# Side-chain substitutions in a minibinder against a bacterial cupin

The target was a bacterial cupin.

Target sequence: MDNRSHREFHPVDPDDGWQVPSGYPDGIQQKVLAGGLDEGGRRGLRTRLLRFDPGSFTTRPFVHDYWEEVVLVSGDLEVGGQPFTPLTYACRPPGVAHGPFRSVGGCVLFEVHYFGPGEGDPA

Starting minibinder: SEEEEEQEIYDLHQKMLPNTKKQIEKTKKKVAAAKAAGESKEVVEKLEAELKAYQNEAKAFKEEIAEIEASR

Modelled complex:
């Protein structure tokens, strides 16, 4: 069972649990709120926060095999040179390139990741 | 193909670098204007940090462009 048991309203600890995701620069960190992905097995559901430190950027777009839904919750973000502010939403099917990213003032994103219907569904 | 993907990244970097250079020049002007207006140390330092971030980004794009060119 993925780590998605019932958790009622609770404060999110702002200091613990931040890690740089694989393939990301040091100024961009994730905090997993629930679940996780098994990309090799094409299974799972992941809910995370993604935080850009001020001045963080990537030079290349990202592409991945899972669905991504994301809300810009706070701060500023440029995607492919276009500026966005809260609240802004994106839904990305597998294989859709997105980015590169730049955040001058820093930002926080709320993200949900999953595989399509029938892929990696919980038993 | 790998060659097509590399060319797409190269074209992207060639497009993004001029944009970043424009932001560097715009931010240099903001720093100069803030200093001339006697803005607080905190305001000037924030603008200088923004300038540094754009300069770091431009450096990264230049380095990646050079890597692609050297591999050809």
């Amino acid at each position: 069972m993925d780590n998605r048991s019932h958790r009622e309203f609770h404060p999110v600890d702002p200091d613990d649990g931040w890690q740089v995701p694989s393939g990301y620069p040091d100024g961009i960190q994730q905090k997993v709120l629930a679940g996780g992905l098994d990309e090799g097995g094409r299974r799972g559901l992941r809910t995370r926060l993604l935080r850009f430190d001020p001045g963080s950027f990537t030079t290349r777009p990202f592409v991945h095999d899972y669905w991504e839904e994301v809300v810009l919750v706070s701060g500023d973000l440029e995607v492919g040179g276009q500026p966005f502010t809260p609240l802004t939403y994106a839904c990305r099917p597998p294989g859709v390139a997105h980015g590169p990213f730049r955040s001058v003032g820093g930002c926080v994103l709320f993200e949900v990741h999953y595989f399509g219907p029938g892929e990696g569904d919980p038993a | 193909s790998e060659e097509e993907e590399e060319q797409e990244i190269y074209d992207l970097h060639q497009k993004m670098l001029p944009n970043t250079k424009k932001q560097i020049e715009k931010t240099k002007k903001k720093v100069a204007a803030a200093k001339a207006a006697g803005e607080s140390k905190e305001v000037v330092e924030k603008l200088e940090a923004e300038l540094k971030a754009y300069q770091n980004e431009a450096k990264a794009f230049k380095e990646e462009i050079a890597e692609i060119e050297a591999s050809r």

Every structure and every gain, loss or tie described here was computed, not measured.

## Trial 1: glutamine 23 to lysine

The binder with glutamine 23 changed to lysine was expected to bind about as avidly as its parent, the starting design. Gln23, in the binder's first helix, had only grazed target Arg102. Lysine placed a positive charge near that arginine, normally an unfavorable pairing, but two flexible side chains at an interface edge may have had room to avoid each other. The parent was retained.

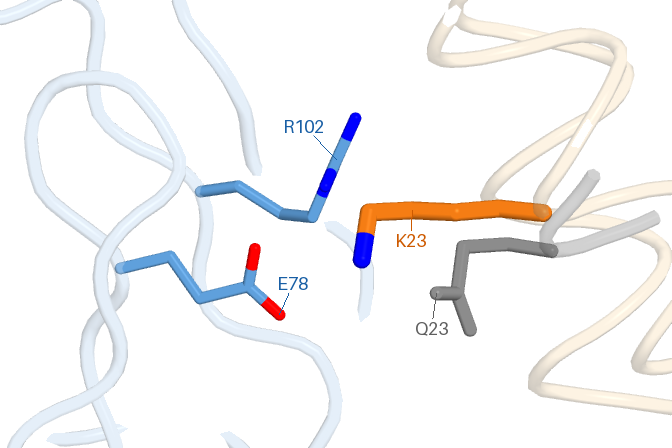
Glutamine 23 to lysine, with the old side chain in gray, the new one in orange, and target Glu78 and Arg102 in blue. In every panel, a dashed line is a polar contact in that particular model; a bond that most other predictions lack is treated as absent in the text.

## Trial 2: phenylalanine 61 to tyrosine

With phenylalanine 61 changed to tyrosine, the predicted interaction was reinforced. Both rings rested against target Thr59 from the binder's second helix, and the added hydroxyl showed no new bond. Elsewhere, binder Met16 gained contact with target Gly80 and Pro100, so the benefit may have come from a small shift in how the binder sat. This variant became the parent.

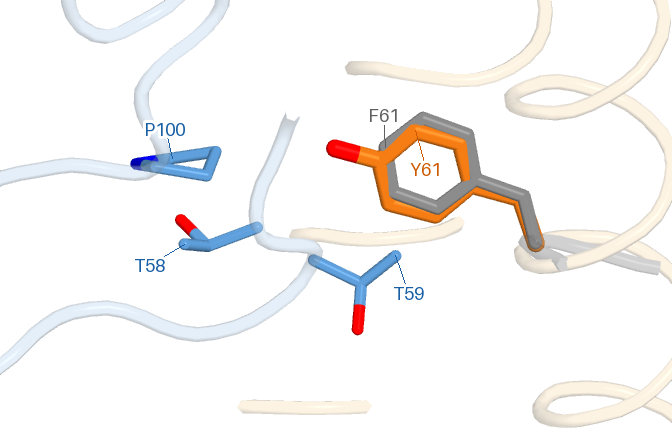
Phenylalanine 61 to tyrosine, with target Thr58, Thr59 and Pro100.

## Trial 3: leucine 12 to phenylalanine

According to the model, leucine 12 to phenylalanine likely diminished binding greatly. Leu12, in the first helix, had nestled against target Pro61 and Pro100, whose rings offer a nonpolar surface. The variant could not be placed reliably on the target. Phenylalanine is also hydrophobic, so its larger, flatter shape was the more plausible problem. Leucine stayed.

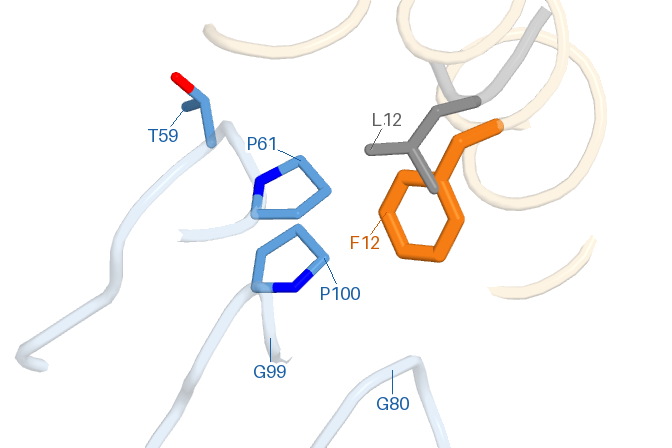
Leucine 12 to phenylalanine, with target residues including Pro61 and Pro100.

## Trial 4: asparagine 56 to tyrosine

The modelled grip of the asparagine 56 to tyrosine variant loosened. Asn56, in the second helix, had only brushed target Phe57, whereas tyrosine lay against it. Pairing two aromatic rings is often favorable, so the contacts did not explain the loss. The substitution was dropped.

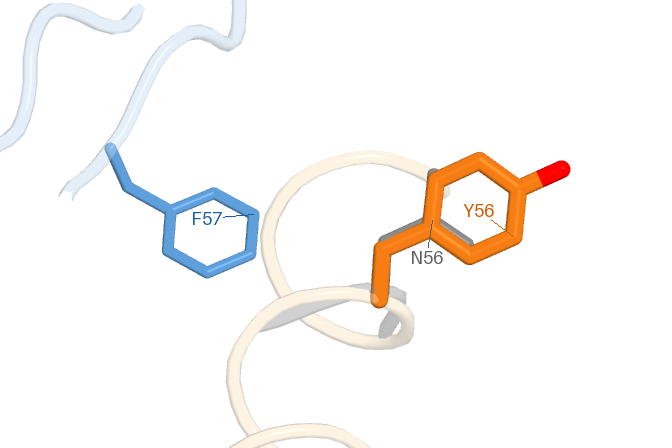
Asparagine 56 to tyrosine, with target Phe57.

## Trial 5: alanine 60 to glycine

The model estimated that alanine 60 to glycine sharply diminished binding. The methyl group of Ala60, in the second helix, had sat against target Phe57, and without it no dependable complex emerged. Glycine removes that nonpolar contact and also makes a helix less stable, and either effect could have mattered. Alanine was kept.

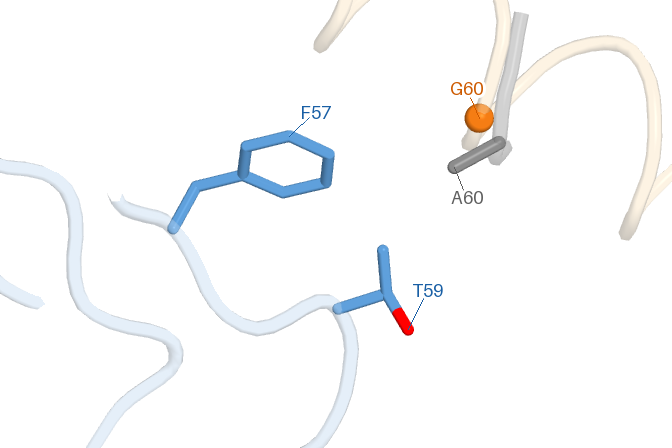
Alanine 60 to glycine, with target Phe57 and Thr59.

## Trial 6: glutamate 57 to glutamine

The binder with glutamate 57 changed to glutamine was expected to bind less avidly than the parent. Binder Glu57, in the second helix, had touched target Phe57 and formed a salt bridge with target Arg102. Glutamine lay against both and hydrogen-bonded to the arginine. It probably gave up the charge attraction without adding enough in return, being almost the same size. The parent was unchanged.

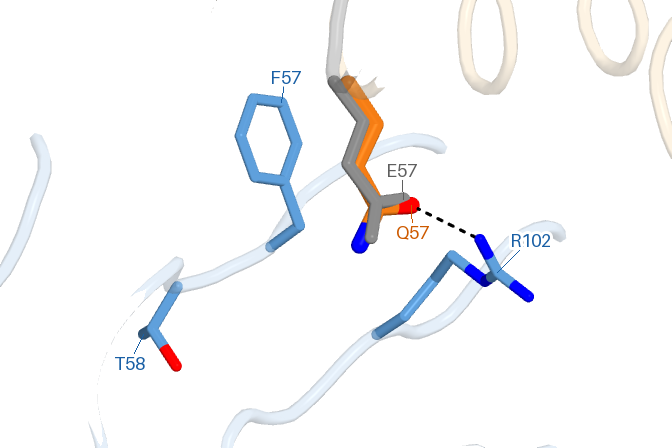
Glutamate 57 to glutamine, with target Phe57, Thr58 and Arg102.

## Trial 7: glutamate 50 to tryptophan

With glutamate 50 changed to tryptophan, the computed interaction was severely undermined. Glu50, in the second helix, had leaned on target Val104, a reminder that charged side chains also carry nonpolar carbons. The variant had no trustworthy bound structure. The indole ring may have been too bulky, or the lost charge may have mattered. Glutamate stayed.

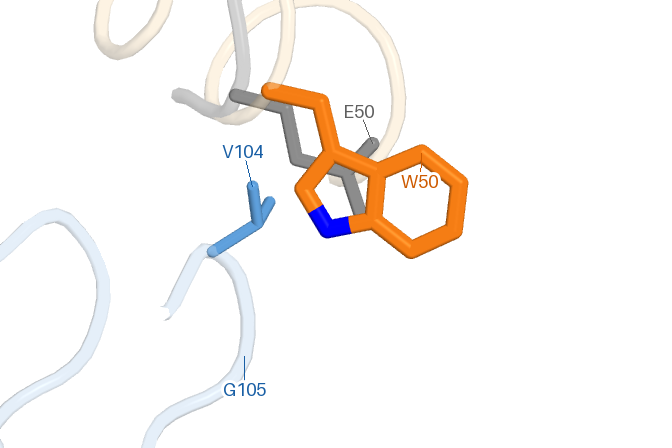
Glutamate 50 to tryptophan, with target Val104 and Gly105.

## Trial 8: asparagine 19 to glycine

By the model's account, asparagine 19 to glycine likely weakened binding a great deal. Asn19 had reached from the first helix to hydrogen-bond with target Arg102, whereas the variant's position on the target was uncertain. Glycine has no side chain to make that bond and may also have loosened the helix. It was not adopted.

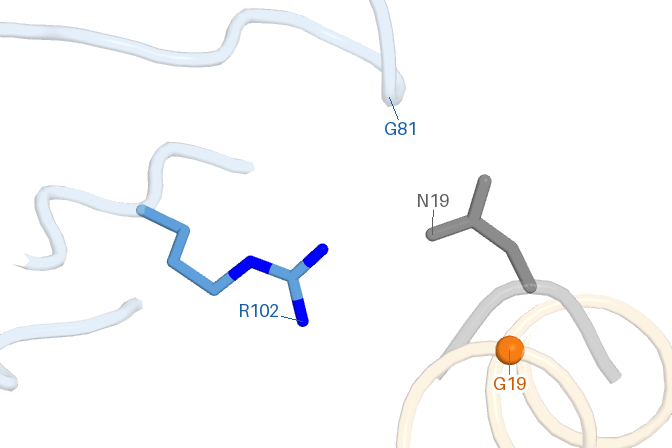
Asparagine 19 to glycine, with target Gly81 and Arg102.

## Trial 9: leucine 12 to tryptophan

The predicted grip of the leucine 12 to tryptophan variant loosened drastically. Leucine's fit against target Pro61 and Pro100 gave way to a complex that could not be modelled with confidence. Two aromatic replacements had now fared alike, suggesting that the space beside these prolines suited a moderate aliphatic group better than a broad ring. Leucine again stayed.

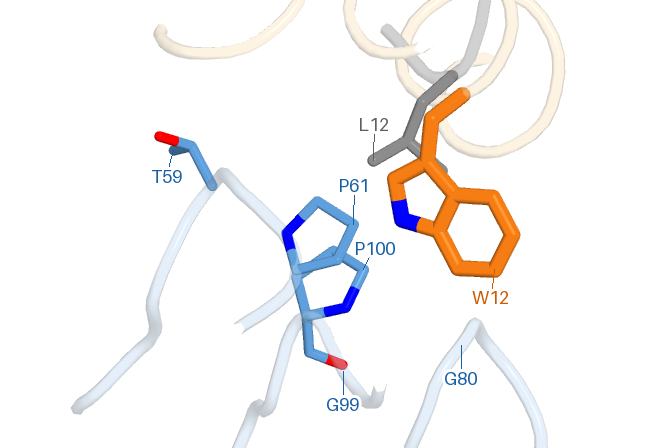
Leucine 12 to tryptophan, with target residues including Pro61 and Pro100.

## Trial 10: tyrosine 61 to threonine

The model estimated that tyrosine 61 to threonine greatly reduced binding. Binder Tyr61 had covered target Thr59, and the variant found no convincing way to sit on the target. Threonine branches at its first side-chain carbon, which helices tolerate poorly, and in this parent the loss of the ring's contact may have added to the cost. Tyrosine was retained.

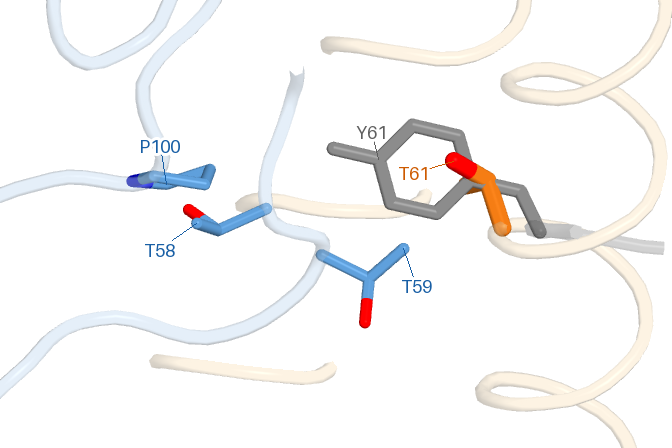
Tyrosine 61 to threonine, with target Thr58, Thr59 and Pro100.

## Trial 11: histidine 13 to threonine

The binder with histidine 13 changed to threonine was expected to bind far less avidly than the parent. His13, in the first helix, lay against target Thr59 and in the starting design had hydrogen-bonded to its backbone. No reliable arrangement was found for the variant. Threonine can also form hydrogen bonds, but was probably too short to reach this loop. Histidine was kept.

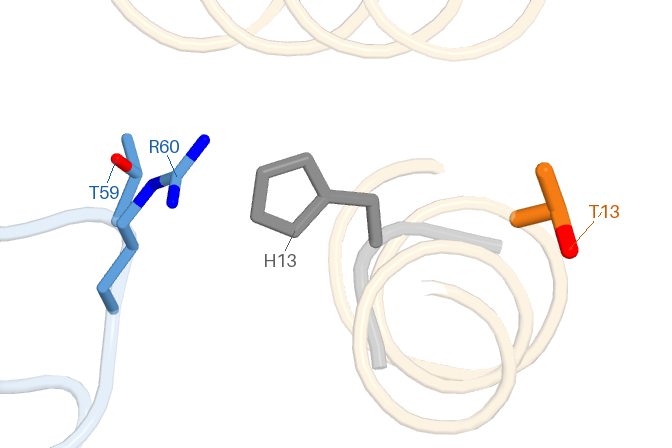
Histidine 13 to threonine, with the variant overlaid on the parent's pose beside target Thr59 and Arg60.

## Trial 12: glutamate 57 to phenylalanine

With glutamate 57 changed to phenylalanine, the predicted interaction was strongly reinforced. The salt bridge to target Arg102 disappeared, but the new ring spread across target Gly55, Phe57, Arg102 and Val104. An aromatic ring suits both nonpolar neighbors and the flat face of an arginine, so it plausibly repaid the lost charge as glutamine had not.

The surrounding contacts shifted too. Binder Tyr61 gained a hydrogen bond to target Arg102 as binder Asn19 lost its own, while binder Leu12 and Met16 left target Pro61 and Gly80, respectively. The design carrying Phe57 and Tyr61 became the parent.

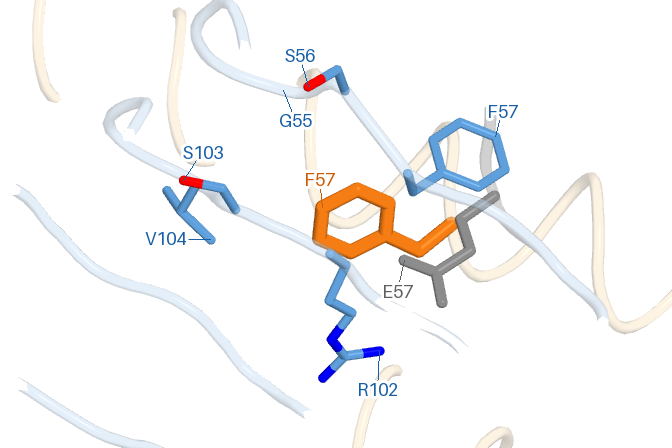
Glutamate 57 to phenylalanine, with target residues including Gly55, Phe57, Arg102 and Val104.

## Trial 13: glutamate 6 to methionine

According to the model, glutamate 6 to methionine likely had little effect on binding. Glu6, early in the first helix, had no lasting partner on the target. Methionine reached target Arg60, but binder Glu64 lost its hydrogen bond to target Thr59. The two changes may have cancelled, or both may have been minor. The parent stood.

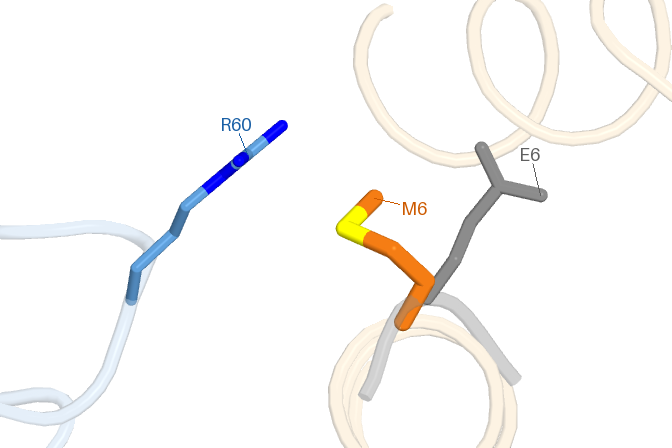
Glutamate 6 to methionine, with target Arg60.

## Trial 14: alanine 60 to serine

The computed grip of the alanine 60 to serine variant loosened. Serine still met target Phe57, but the hydrogen bond from binder Glu64 to target Thr59 was lost. That bond had also vanished in trial 13 without a net penalty, so a polar hydroxyl against a nonpolar ring was perhaps the likelier cause. Alanine stayed.

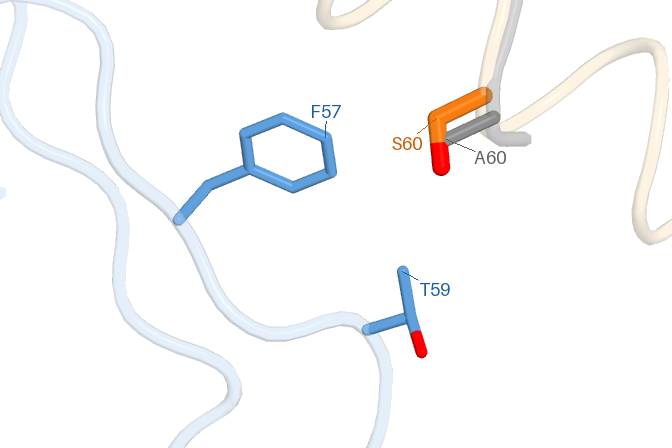
Alanine 60 to serine, with target Phe57 and Thr59.

## Trial 15: alanine 60 to leucine

The model estimated that alanine 60 to leucine diminished binding severely. Leucine touched target Thr59 as well as Phe57, binder Met16 reached target Gly81, and binder Glu64 again lost its bond to Thr59. The larger side chain may have wedged into a close junction and shifted the binder. Alanine was kept, having outperformed smaller, more polar and larger replacements.

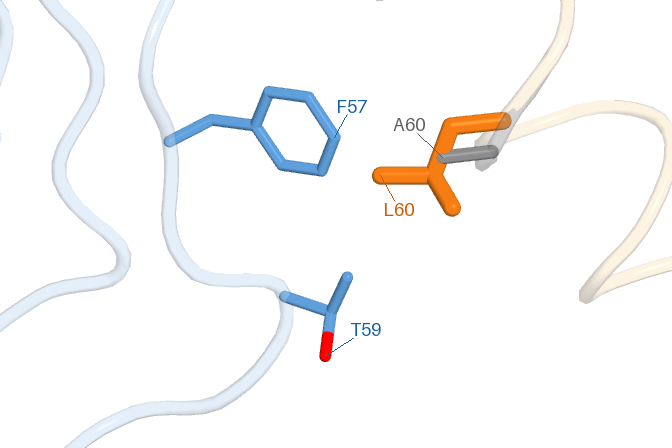
Alanine 60 to leucine, with target Phe57 and Thr59.

## Trial 16: glutamine 23 to serine

The binder with glutamine 23 changed to serine was expected to bind about as avidly as the parent. Neither side chain made a persistent contact with the target. Together with the lysine result, this suggested that binder position 23 lay outside the working interface. The substitution was not carried forward.

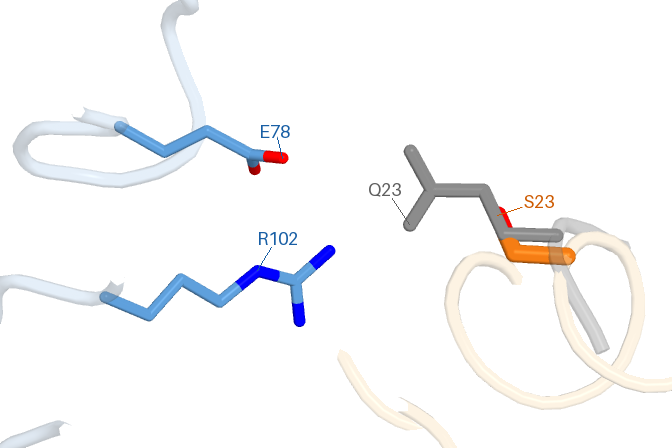
Glutamine 23 to serine, with target Glu78 and Arg102.

## Trial 17: phenylalanine 57 to arginine

With binder phenylalanine 57 changed to arginine, the modelled interaction was badly undermined. The ring had covered target Gly55, Phe57, Arg102 and Val104, and its replacement left no well-defined complex. Arginine presumably both sacrificed that fit and brought a positive charge up against target Arg102. Phenylalanine was retained.

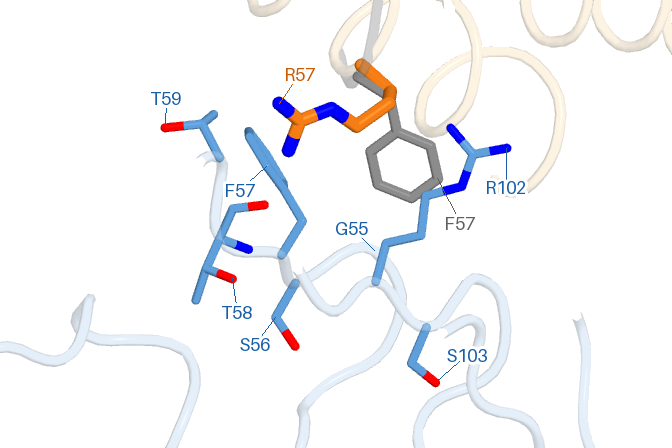
Phenylalanine 57 to arginine, with the variant overlaid on the parent's pose among target residues including Gly55, Phe57 and Arg102.

## Trial 18: tyrosine 54 to arginine and tyrosine 61 to asparagine

By the model's account, tyrosine 54 to arginine together with tyrosine 61 to asparagine likely enhanced binding. Both second-helix positions kept their roles, with Arg54 lying against target Val104 and Asn61 hydrogen-bonding to target Arg102. Arginine's long carbon stem can stand in for a ring's nonpolar surface, and an amide can accept a hydrogen bond as a hydroxyl does.

In addition, binder Met16 gained contact with target Gly81 and Arg102, and the backbone of binder Phe57 hydrogen-bonded to that arginine. The pair may have allowed a closer fit around it, but neither substitution was tested alone, so neither could take the credit. Both were carried forward.

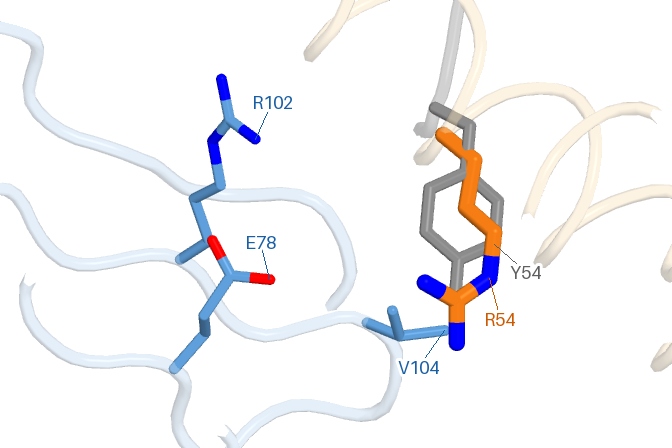
Tyrosine 54 to arginine, with target Glu78, Arg102 and Val104.

## Trial 19: phenylalanine 57 to tryptophan

The predicted grip of the phenylalanine 57 to tryptophan variant loosened. Tryptophan kept the smaller ring's neighbors, added target Ser103 and hydrogen-bonded to the backbone of target Gly55. However, its own backbone no longer bonded to target Arg102, and binder Arg54 left target Val104. The larger ring seemed to gain its contacts at the expense of the surrounding fit. Phenylalanine stayed.

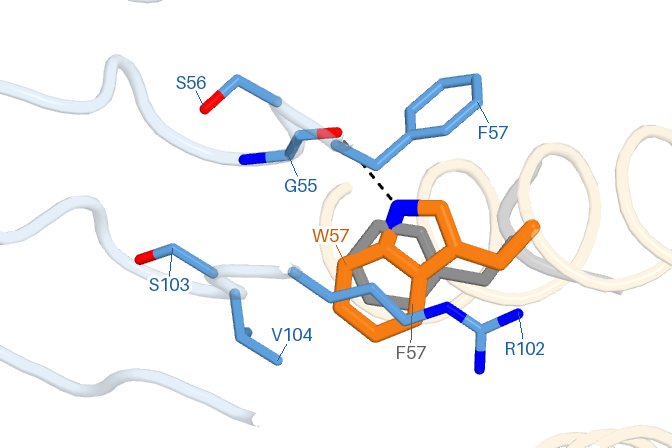
Phenylalanine 57 to tryptophan, with target residues including Gly55, Arg102, Ser103 and Val104.

## The final design

The best design came from trial 18 and was predicted to bind far better than the start. Its net substitutions were tyrosine 54 to arginine, glutamate 57 to phenylalanine and phenylalanine 61 to asparagine, the last by way of tyrosine.

Final minibinder: SEEEEEQEIYDLHQKMLPNTKKQIEKTKKKVAAAKAAGESKEVVEKLEAELKARQNFAKANKEEIAEIEASR

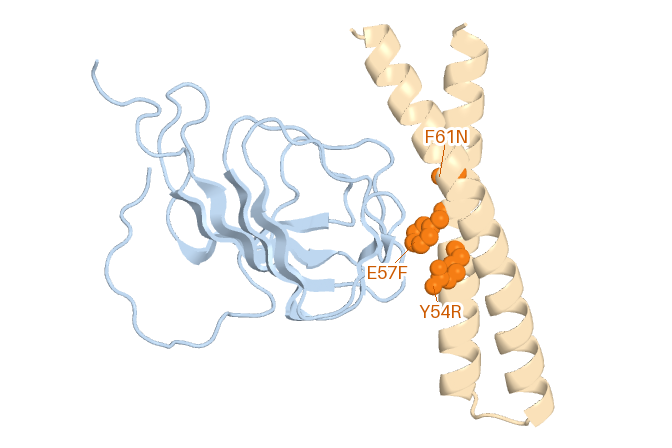
The whole final complex, with the target in pale blue, the binder in pale orange and the side chains that differ from the start as orange spheres.

## What this target wants from a binder

The predictions favored two helices laid across the target's loops, with phenylalanine at binder position 57 covering target Gly55, Phe57, Arg102 and Val104, and alanine at position 60 fitted against target Phe57. Target Arg102 was best served by neutral partners: hydrogen bonds from binder Thr20, Asn61 and the backbone of residue 57, and nonpolar contact from binder Met16. Arg54 and Asn61 were favored in the binder as a pair.

Around this center, the predictions favored leucine at binder position 12 against target Pro100, histidine at 13 bonding to the backbone of target Thr59, and glutamate over tryptophan at 50 beside target Val104. Binder Ile9 and Glu64 met target Arg60 through nonpolar contact and a salt bridge, respectively, although, like Met16 and Thr20, they were never varied.

The predictions disfavored aromatic rings at binder positions 12, 50 and 56, glycine at 19 and 60, threonine at 13 and 61, serine or leucine at 60, and glutamine, arginine or tryptophan at 57. Positions 6 and 23 were indifferent to the substitutions tried. Extra contact alone was a poor guide, since several larger side chains touched more of the target and still lowered predicted binding.